Client: The target is an EF-hand domain-containing protein from Planctomycetia, a class of bacteria, and the chain shown may be one domain of it. EF-hands are helix-loop-helix motifs, best known for binding calcium. The binder is an antibody Fv, a heavy-chain and a light-chain variable domain.
Target: MTTLAAPTTWVESIGALRLPSRSDRRLRELMDRNNEGRLSPDEREELESLVELSESMSLVRAEALRLLGRSPQ
Starting Fv: VH: QVQLVQSGAEVKKPGSSVKVSCKASGDNFITLVISWVRQAPGQGLEWMGGIKGYSGTPNYAPKFQDTVTITADKSTNTVYMEMRSLRSEDTAVYYCASWSFMQEPPLALYPWGQGTLVTVSS VL: QSALTQPASVSGSPGQSITISCTGTSSDVVGFGFVSWYQQHPGKAPKLMIFDDSKRPSGVSNRFSGSKSGNTASLTISGLQVEDEADYYCSSLIISELRYVFGGGTKLTVL

Backbone model:
């Protein structure tokens, strides 16, 4: 498999990635509407996109944390 | 606080198929990844595949790719695992279990369904 | 053919401490980390005991501890009790493939 070398500080910055506060608030609002059965079709699409983004960021963040603290051999 | 409730035990003949359901109750099924894990009698846990709640996109362990279909019904918060061309060695308890990047505990299989016994015999 | 190797069995007496190991089987088992441990009593679903290598979920006794060093994770149970007799499985999440791998399981006998 192909690997790249990266500066430790860059990996640390990846481990600190978070959704911007407005996006995070919007995600929570849509999740609340979903739990209450009040999503429109457009809001459902928006919610699904934000969940996908949040998952992708969490995966990248998790791998950065593994590299910094749980992985070398 | 997600809870997973599975459909009841099944007795099947070789060559037939089975479809096991896993209903998630509680908040925000859309954030979950539901995994299927089987355990043959006296044997260990074996991950079969999973499905993302938000997209309905499944993935499979190579061993099960040709015989298993995992689907989701977002309207009922229910995931299905269908296994085709059953053989006697497919006799096992089939569990669903969830994990999420957005809920605690993250990245761990929690909670687990109660398990569904599928018996394949003539 | 588990990618994670556990001893088949371990035994101890009430009050003792025991350790169960979980080892990645090759240096290219990508993504060994985010280790979880599950306890399974006969006829029951697995119960999460340890996640993220060493964290305990709410409601799990502090007699259970997890650690990881290099390619080996360990579950330690102190103050063994008869009810700790069960099967124990380690798992690791392979992030790049979004799949779990399980160890072969360890039967703990309390004598």
């Amino acid at each position: 498999m192909t690997t790249l070398a990266a500066p430790t500080t860059w990996v640390e910055s990846i481990g600190a990635l978070r959704l911007p506060s407005r996006s995070d608030r919007r995600l929570r609002e849509l999740m609340d509407r979903n739990n209450e059965g009040r999503l429109s079709p457009d809001e459902r699409e928006e919610l699904e996109s934000l969940v996908e983004l949040s998952e992708s960021m969490s995966l990248v963040r998790a791998e950065a944390l593994r590299l910094l603290g749980r992985s070398p051999q | 606080q997600v809870q997973l409730v599975q459909s009841g035990a099944e007795v099947k003949k070789p060559g037939s198929s089975v479809k096991v359901s896993c209903k998630a109750s509680g908040d925000n099924f859309i954030t979950l990844v539901i995994s299927w894990v089987r355990q043959a009698p006296g044997q260990g846990l074996e991950w079969m595949g999973g499905i993302k709640g938000y997209s309905g996109t499944p993935n499979y362990a190579p061993k099960f790719q040709d015989t298993v279909t995992i689907t989701a019904d977002k309207s009922t918060n229910t995931v299905y695992m269908e296994m085709r061309s059953l053989r006697s060695e497919d006799t096992a308890v089939y569990y669903c279990a969830s994990w999420s990047f957005m809920q605690e505990p993250p990245l761990a299989l929690y909670p687990w369904g109660q398990g569904t016994l599928v018996t394949v015999s003539s | 053919q588990s990618a994670l190797t556990q001893p088949a069995s371990v035994s101890g007496s009430p009050g003792q401490s025991i350790t169960i190991s979980c080892t990645g089987t090759s240096s290219d088992v990508v993504g060994f980390g985010f280790v979880s441990w599950y306890q399974q009593h006969p006829g029951k679903a697995p119960k999460l005991m340890i996640f993220d290598d060493s964290k305990r979920p709410s409601g799990v006794s502090n007699r259970f501890s997890g650690s990881k060093s290099g390619n080996t994770a360990s579950l330690t149970i102190s103050g063994l009790q008869v009810e700790d007799e069960a099967d124990y499985y380690c798992s690791s999440l392979i992030i790049s493939e979004l799949r779990y791998v399980f160890g072969g399981g360890t039967k703990l006998t309390v004598l």
What does the binding site look like?

Consultant: It is mostly helical, with a loop near the end of the target. Target residues L27, M31, L47, V51, L59, A62 and L65 offer greasy surface, and the acids E48, E52, E55 and E63 lie among them. The loop adds R70, S71 and P72. In the starting model, heavy-chain K52 pairs with the target's E55 and heavy-chain K74 with its E48. Heavy-chain F101 rests against E55, S58 and L59, while light-chain F34 covers A62, R66 and R70. Numbering simply counts along each chain as shown, not by an antibody scheme. The structures are computed, and each verdict on binding is a prediction from a modelled interface, not a measurement.

Client: Start with heavy-chain P106A plus light-chain E97Q. After both swaps, how well does this binder bind?

Consultant: Probably better than before, so both enter the template. P106 sits in CDR-H3 and E97 in CDR-L3, and neither has a steady target contact before or after. The changes appear elsewhere: heavy-chain M102 now reaches the target's M31, and light-chain D53 hydrogen-bonds to S71. The contacts don't show how the swaps cause this, and because they arrive together, neither can claim the gain.

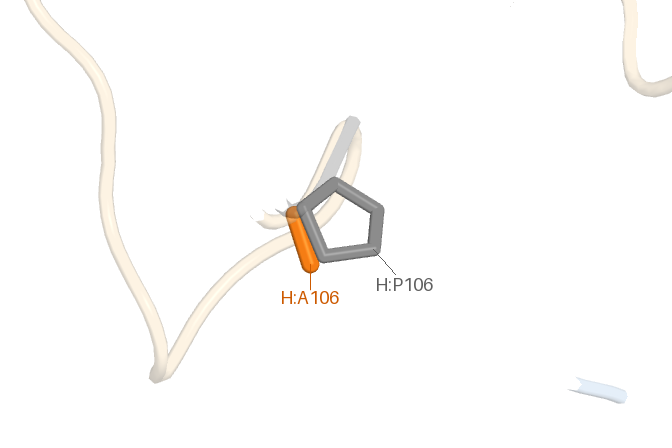
Heavy-chain P106A, with the old side chain in gray and the new one in orange; no target residue is close enough to be drawn in blue. Each close-up shows one of several predicted models, with close polar atoms joined by dashes; the discussion ignores those that don't recur across predictions.

Client: Next, light-chain V29W with light-chain D52F. Does the double variant enhance binding to the target?

Consultant: No, it is predicted to reduce binding, and the template keeps V29 and D52. V29, in CDR-L1, has no steady contact, and neither does W29. D52, in CDR-L2, lies against the target's P72, and F52 does the same. What F52 lacks is the negative charge, which may matter near the target's R70, D52's salt-bridge partner in the starting model. Some heavy-chain contacts also go, including I30 with E48. The pair doesn't reveal which swap does the harm.

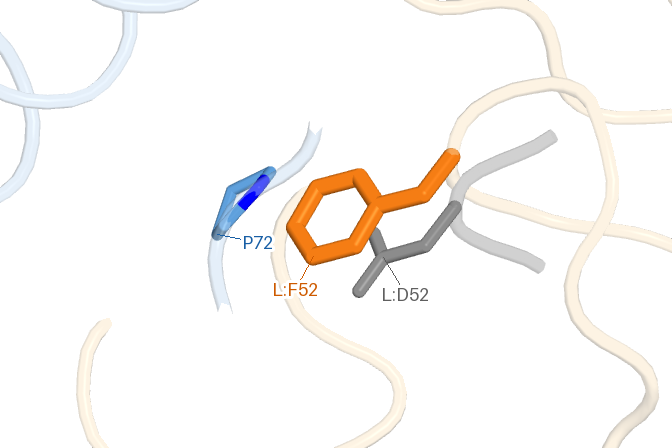
Light-chain D52F beside the target's P72.

Client: I'm tempted to drop light-chain F34I from the panel. Would that mean missing a better binder?

Consultant: No, drop it; predicted binding declines, and F34 stays. This CDR-L1 phenylalanine covers the target's A62, L65 and P72, whereas I34 only grazes A62. The likely reason is size: isoleucine is smaller and has no aromatic ring to spread over that patch. Light-chain D52 also loses P72, and D53 loses its hydrogen bond to S71.

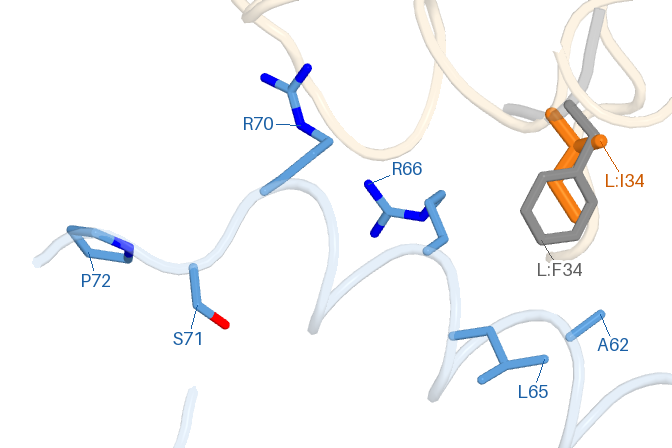
Light-chain F34I near the target's A62, L65, R66 and P72.

Client: Now heavy-chain W99R, in CDR-H3. How well does the binder bind after that swap?

Consultant: Probably better than before, and R99 joins the template. W99 has no steady target contact, while R99 forms a salt bridge with the target's E55. The inference is simple: a positive side chain suits an acidic neighbor. The gain comes despite two losses, F101's backbone hydrogen bond to S58 and M102's contact with V51.

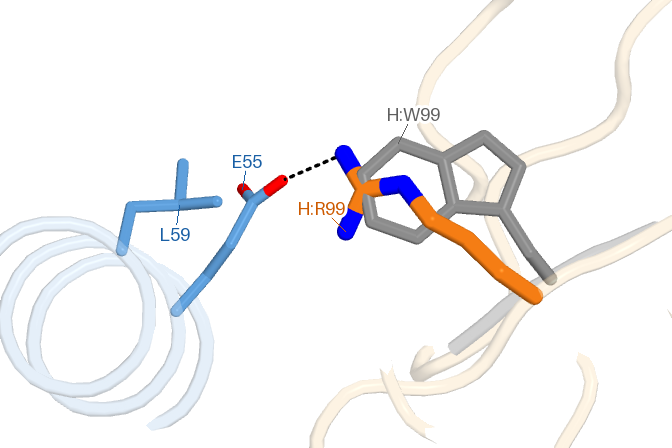
Heavy-chain W99R near the target's E55 and L59.

Client: Stay at that position. Does heavy-chain R99L enhance binding to the target?

Consultant: No, the prediction is weaker binding, so R99 remains. L99 cannot carry the charge, and the salt bridge with the target's E55 disappears. Heavy-chain F101 shifts its contacts, gaining S58 and L59 but losing V51 and S54. Those new contacts evidently don't make up the difference. This is a single swap, so the drop belongs to position 99.

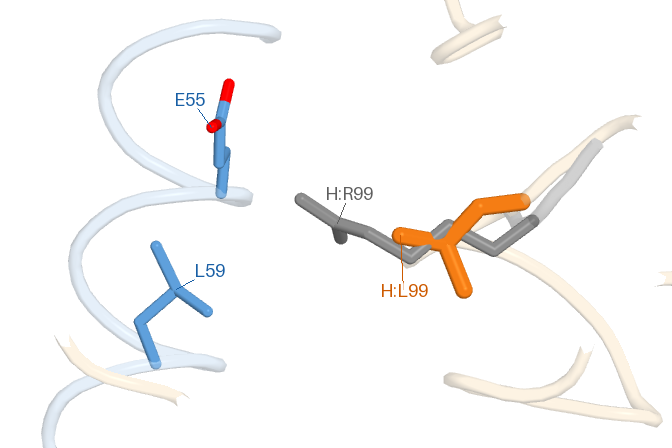
Heavy-chain R99L near the target's E55 and L59.

Client: I could leave out light-chain L98E, in CDR-L3. Would I be missing a better binder?

Consultant: Yes, keep it; it is predicted to bind better, and E98 enters the template. That is surprising on charge alone. L98 rests against the target's L59, and E98 still does, but it also brings a negative charge close to the negative E55. Heavy-chain M102 loses L27 as well. The listed contacts don't explain the gain.

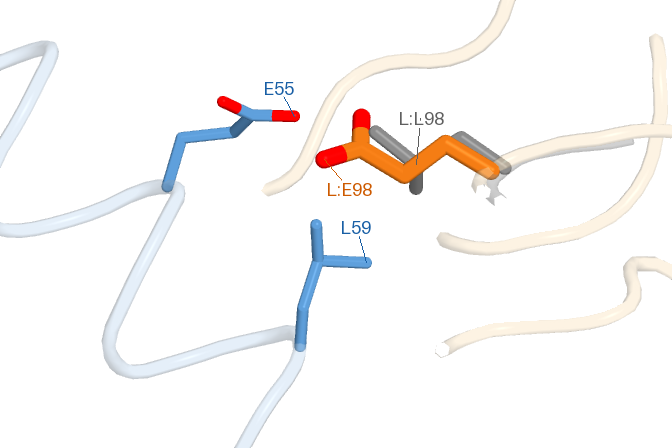
Light-chain L98E near the target's E55 and L59.

Client: Then heavy-chain F101K together with light-chain D52E. How well does that design bind?

Consultant: Probably far less well than before, and the template keeps F101 and D52. In CDR-H3, F101 lies against the target's V51, S54 and E55, while K101 merely brushes S58. Light-chain E52 still touches P72, as D52 does. Heavy-chain K52 also loses its salt bridge with E55. Swapping a broad aromatic ring for a thin, charged chain probably accounts for much of the damage, though D52E comes along and its share is unknown.

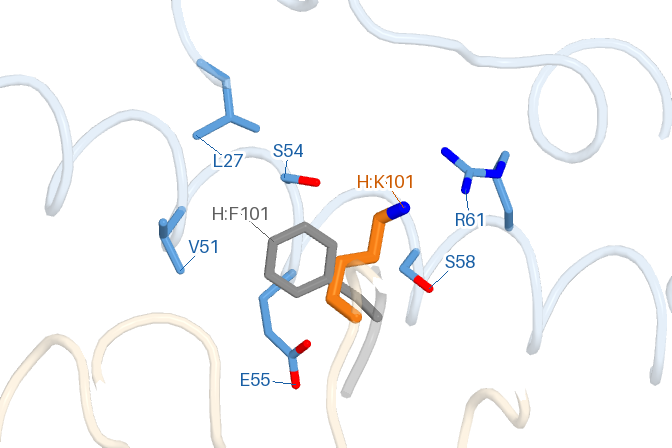
Heavy-chain F101K near the target's V51, S54, E55 and S58.

Client: Back to light-chain position 98, now E98I. Does this variant enhance binding?

Consultant: No, it is predicted to reduce binding, and E98 stays. I98 keeps the contact with the target's L59 and removes the like charge near E55, and heavy-chain M102 even regains L27. On paper that looks favorable, so the contacts again fail to explain the result. The pattern itself is consistent: both greasy residues tried here, leucine and isoleucine, rank below glutamate.

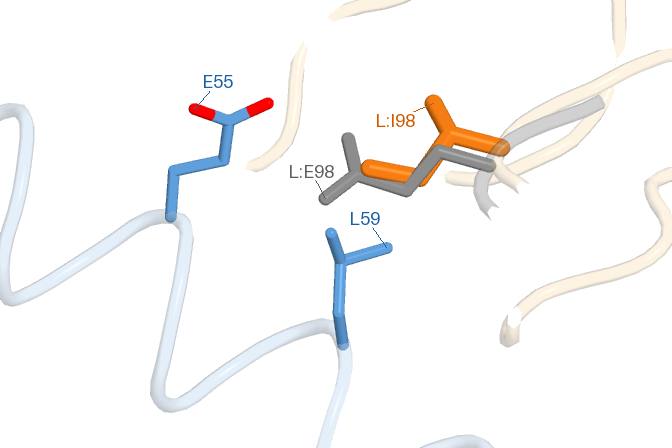
Light-chain E98I near the target's E55 and L59.

Client: Should light-chain I95L, also in CDR-L3, come off the panel, or would that lose a better binder?

Consultant: Drop it; predicted binding declines, and I95 stays. I95 touches the target's L59, A62 and E63, whereas L95 keeps A62 and E63 but loses L59. The two side chains are equally greasy and differ in shape, so fit is the likely issue. Farther away, heavy-chain N28 loses its backbone hydrogen bond to N35, and M102 trades M31 for L27.

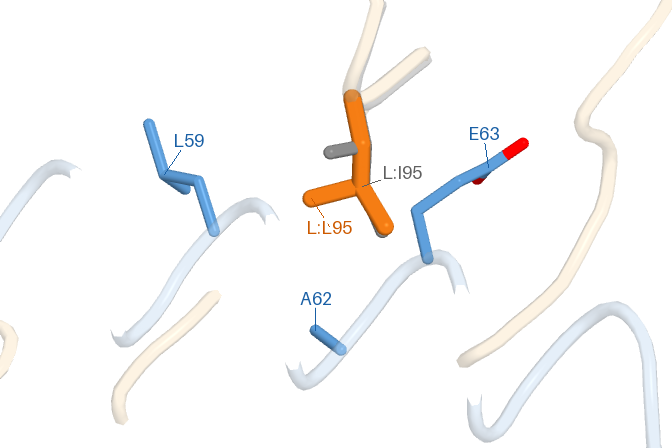
Light-chain I95L near the target's L59, A62 and E63.

Client: What about light-chain G31K, in CDR-L1? How well does the binder bind with it?

Consultant: Probably less well than before, so G31 stays. Glycine only skims the target's R66, and K31 finds no steady contact at all. A positive lysine placed near a positive arginine is a plausible reason. The neighboring F34 also loses its contact with A62.

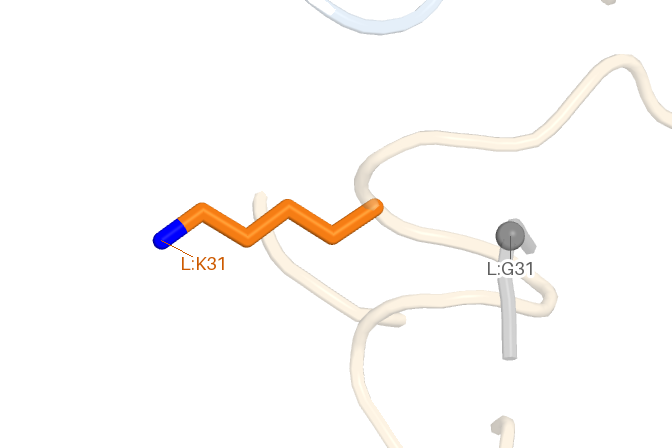
Light-chain G31K, with the old binder laid onto the new pose; no target residue is close enough to be drawn.

Client: Heavy-chain Y54F, in CDR-H2, removes just a hydroxyl. Does it enhance binding to the target?

Consultant: No, predicted binding is essentially unaltered, and the template keeps Y54. Y54 lies against the target's V51, E52 and E55 and hydrogen-bonds to E55. F54 keeps all three packing contacts and loses only the hydrogen bond. That suggests the aromatic ring does most of the work here and the hydroxyl adds little.

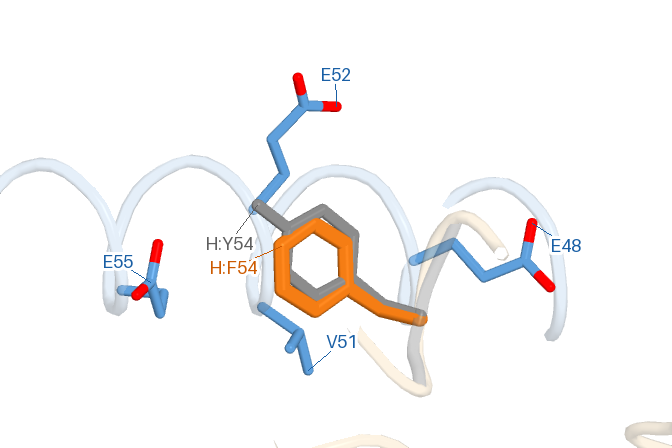
Heavy-chain Y54F near the target's E48, V51, E52 and E55.

Client: I might skip the pair light-chain K55N and light-chain L93V. Would that cost me a better binder?

Consultant: No, skip it; the pair is predicted to bind less well, and K55 and L93 stay. In CDR-L2, the K55 side chain hydrogen-bonds to the backbone of the target's P72. N55 is shorter and makes no steady contact, which may be part of the loss. In CDR-L3, L93 just grazes L59, and V93 doesn't hold even that. Light-chain F34 also lets go of L65. The two swaps aren't separated here.

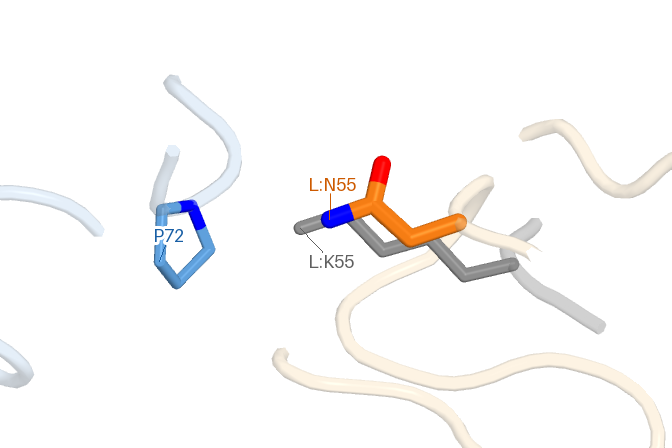
Light-chain K55N near the target's P72.

Client: Now heavy-chain G53S with light-chain S96L. After both, how well does the binder bind?

Consultant: Probably better than before, and both enter the template. In CDR-H2, neither G53 nor S53 has a steady target contact. In CDR-L3, S96 has none either, but L96 reaches the target's E63. Heavy-chain V33 also gains E55, and F101 gains L27. The added contact from the larger L96 may help, but the pair doesn't isolate it from G53S.

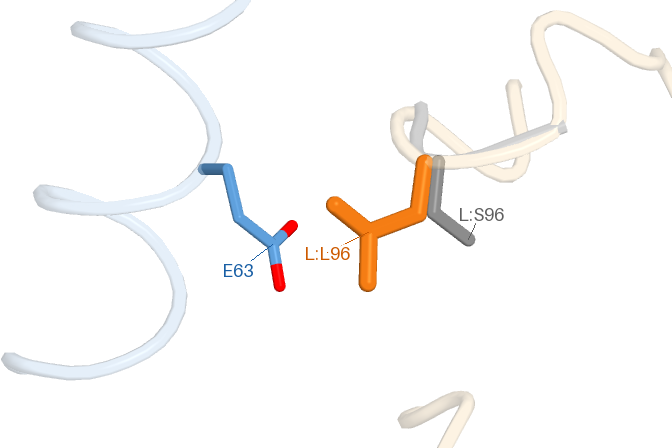
Light-chain S96L near the target's E63.

Client: Heavy-chain I30S and heavy-chain V33N both fall in CDR-H1. Does the double variant enhance binding?

Consultant: No, it is predicted to reduce binding, so I30 and V33 stay. I30 rests against the target's L47 and E48, while S30 makes only glancing contact with N34, L47 and V51. At 33, V33's packing on E55 gives way to a hydrogen bond from N33 to the same residue. Losing greasy bulk next to L47 is a reasonable suspect, but the two swaps can't be told apart. Heavy-chain Y54 also loses E55, and F101 loses L27.

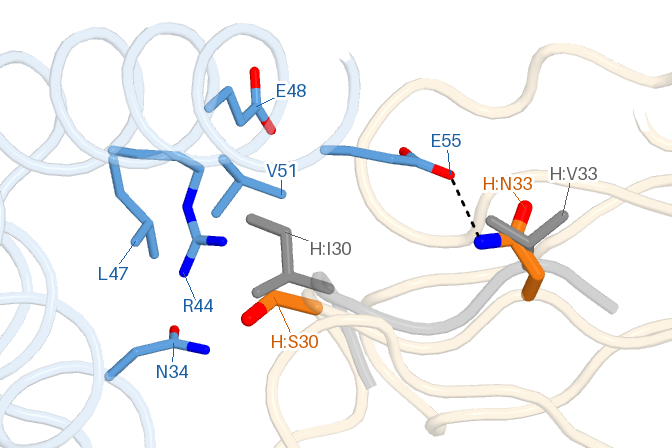
Heavy-chain I30S and V33N near the target's N34, L47, E48, V51 and E55.

Client: Would I miss a better binder by dropping heavy-chain Q103G plus light-chain L96R?

Consultant: No, drop the pair; predicted binding declines, and Q103 and L96 stay. Q103, in CDR-H3, has no steady contact, and neither does G103. R96 still rests against the target's E63, as L96 does. So the direct contacts at both positions look unchanged. The visible losses are elsewhere: heavy-chain V33 leaves E55 and F101 leaves L27. Which swap is responsible stays open.

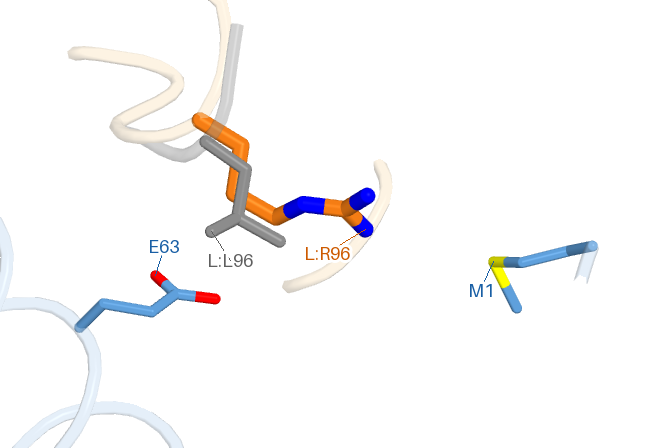
Light-chain L96R near the target's M1 and E63.

Client: Take light-chain V29L with light-chain L96H. How well does that design bind?

Consultant: Probably about as well as before, so the template doesn't change. L29 picks up a contact with the target's M1 that V29 lacks, while H96 gives up L96's contact with E63. One contact gained and one lost may roughly cancel, though the pair can't prove it.

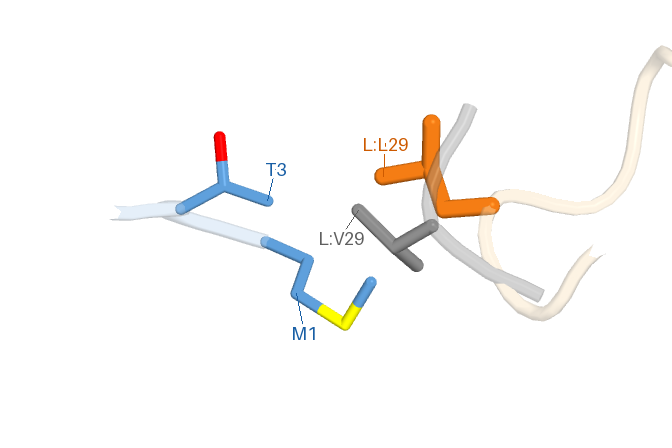
Light-chain V29L near the target's M1 and T3.

Client: And light-chain K55F with light-chain L96R? Does this variant enhance binding?

Consultant: No, binding is predicted to be about the same, and K55 and L96 remain. F55 gives up the side-chain hydrogen bond to P72's backbone but rests against the target's S71 instead. R96 keeps the contact with E63. New packing may offset the lost hydrogen bond. It also shows that L96R can sit in a design that holds level, although K55F could be masking a cost.

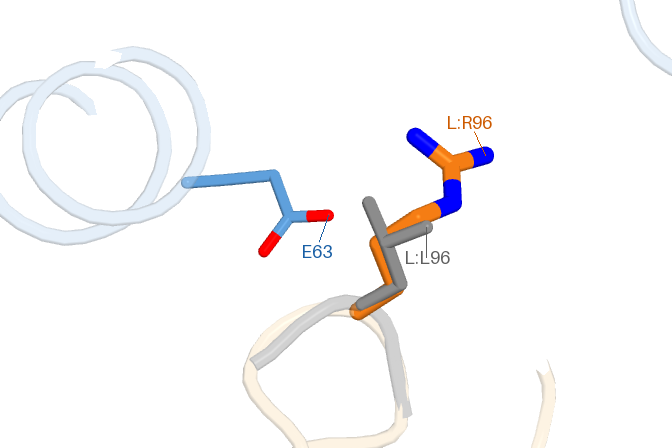
Light-chain L96R near the target's E63.

Client: Return to heavy-chain position 99 with R99W. Can I drop it without missing a better binder?

Consultant: Yes, drop it; predicted binding declines, and R99 stays. W99 has no steady target contact, so the salt bridge with E55 is lost. Heavy-chain K52 loses its own salt bridge with E55 too, and V33 no longer touches that residue. F101 gains S58 and L59, as it does with R99L, again without rescuing the design. Losing the positive charge beside E55 is the likely common cause.

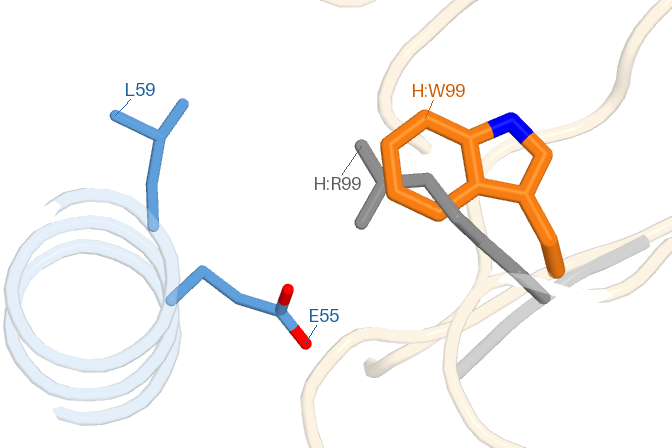
Heavy-chain R99W near the target's E55 and L59.

Client: Which design comes out on top overall?

Consultant: The current template, which is predicted to bind far better than the starting Fv. It carries heavy-chain G53S, W99R and P106A and light-chain S96L, E97Q and L98E.
Best design: VH: QVQLVQSGAEVKKPGSSVKVSCKASGDNFITLVISWVRQAPGQGLEWMGGIKSYSGTPNYAPKFQDTVTITADKSTNTVYMEMRSLRSEDTAVYYCASRSFMQEPALALYPWGQGTLVTVSS VL: QSALTQPASVSGSPGQSITISCTGTSSDVVGFGFVSWYQQHPGKAPKLMIFDDSKRPSGVSNRFSGSKSGNTASLTISGLQVEDEADYYCSSLIILQERYVFGGGTKLTVL

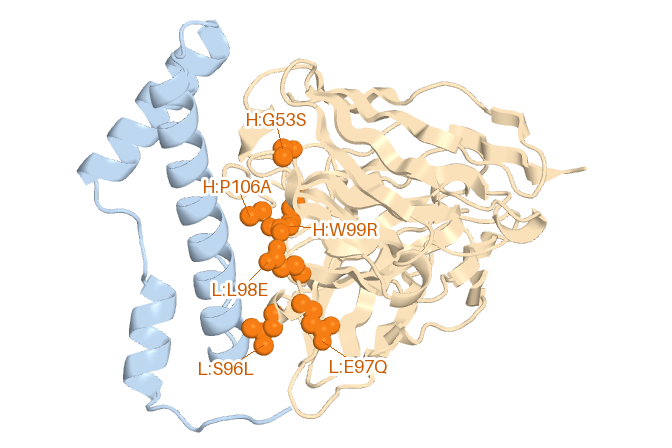
The whole final complex, with the target in pale blue, the binder in pale orange and the side chains that differ from the start as orange spheres.

Client: So what does this target want from a binder?

Consultant: The predictions favor a positive charge facing the target's E55. At heavy-chain 99, arginine beats both tryptophan and leucine in single swaps. Heavy-chain K52 pairs with the same acid, and it is worth keeping, though it is never swapped itself.

Around that charge, the predictions favor broad, greasy side chains. Heavy-chain Y54 needs its aromatic ring more than its hydroxyl. Light-chain F34 should stay large and aromatic over A62, L65 and P72, and light-chain I95 is preferred to leucine. Heavy-chain F101 looks important and lysine there looks costly, but that evidence comes from a pair. The same caution applies to I30 beside L47, where serine is tested only alongside V33N.

At light-chain 98, glutamate outranks leucine and isoleucine, a preference to follow without a clear explanation. Light-chain 96 is less settled: leucine arrives in an improved pair, while arginine and histidine appear only in pairs that hold level or fall. Light-chain K55 contacts the P72 loop, but its hydrogen bond may be replaceable, since the pair containing phenylalanine holds level and the one containing asparagine falls. Keeping D52 in the light chain is the safer choice, because both pairs that change it do worse.

What to avoid, on these predictions, is an uncharged residue at heavy-chain 99, a trimmed F34, or a lysine at light-chain 31 near the target's R66. Whether any of these designs really binds remains unknown until it is measured.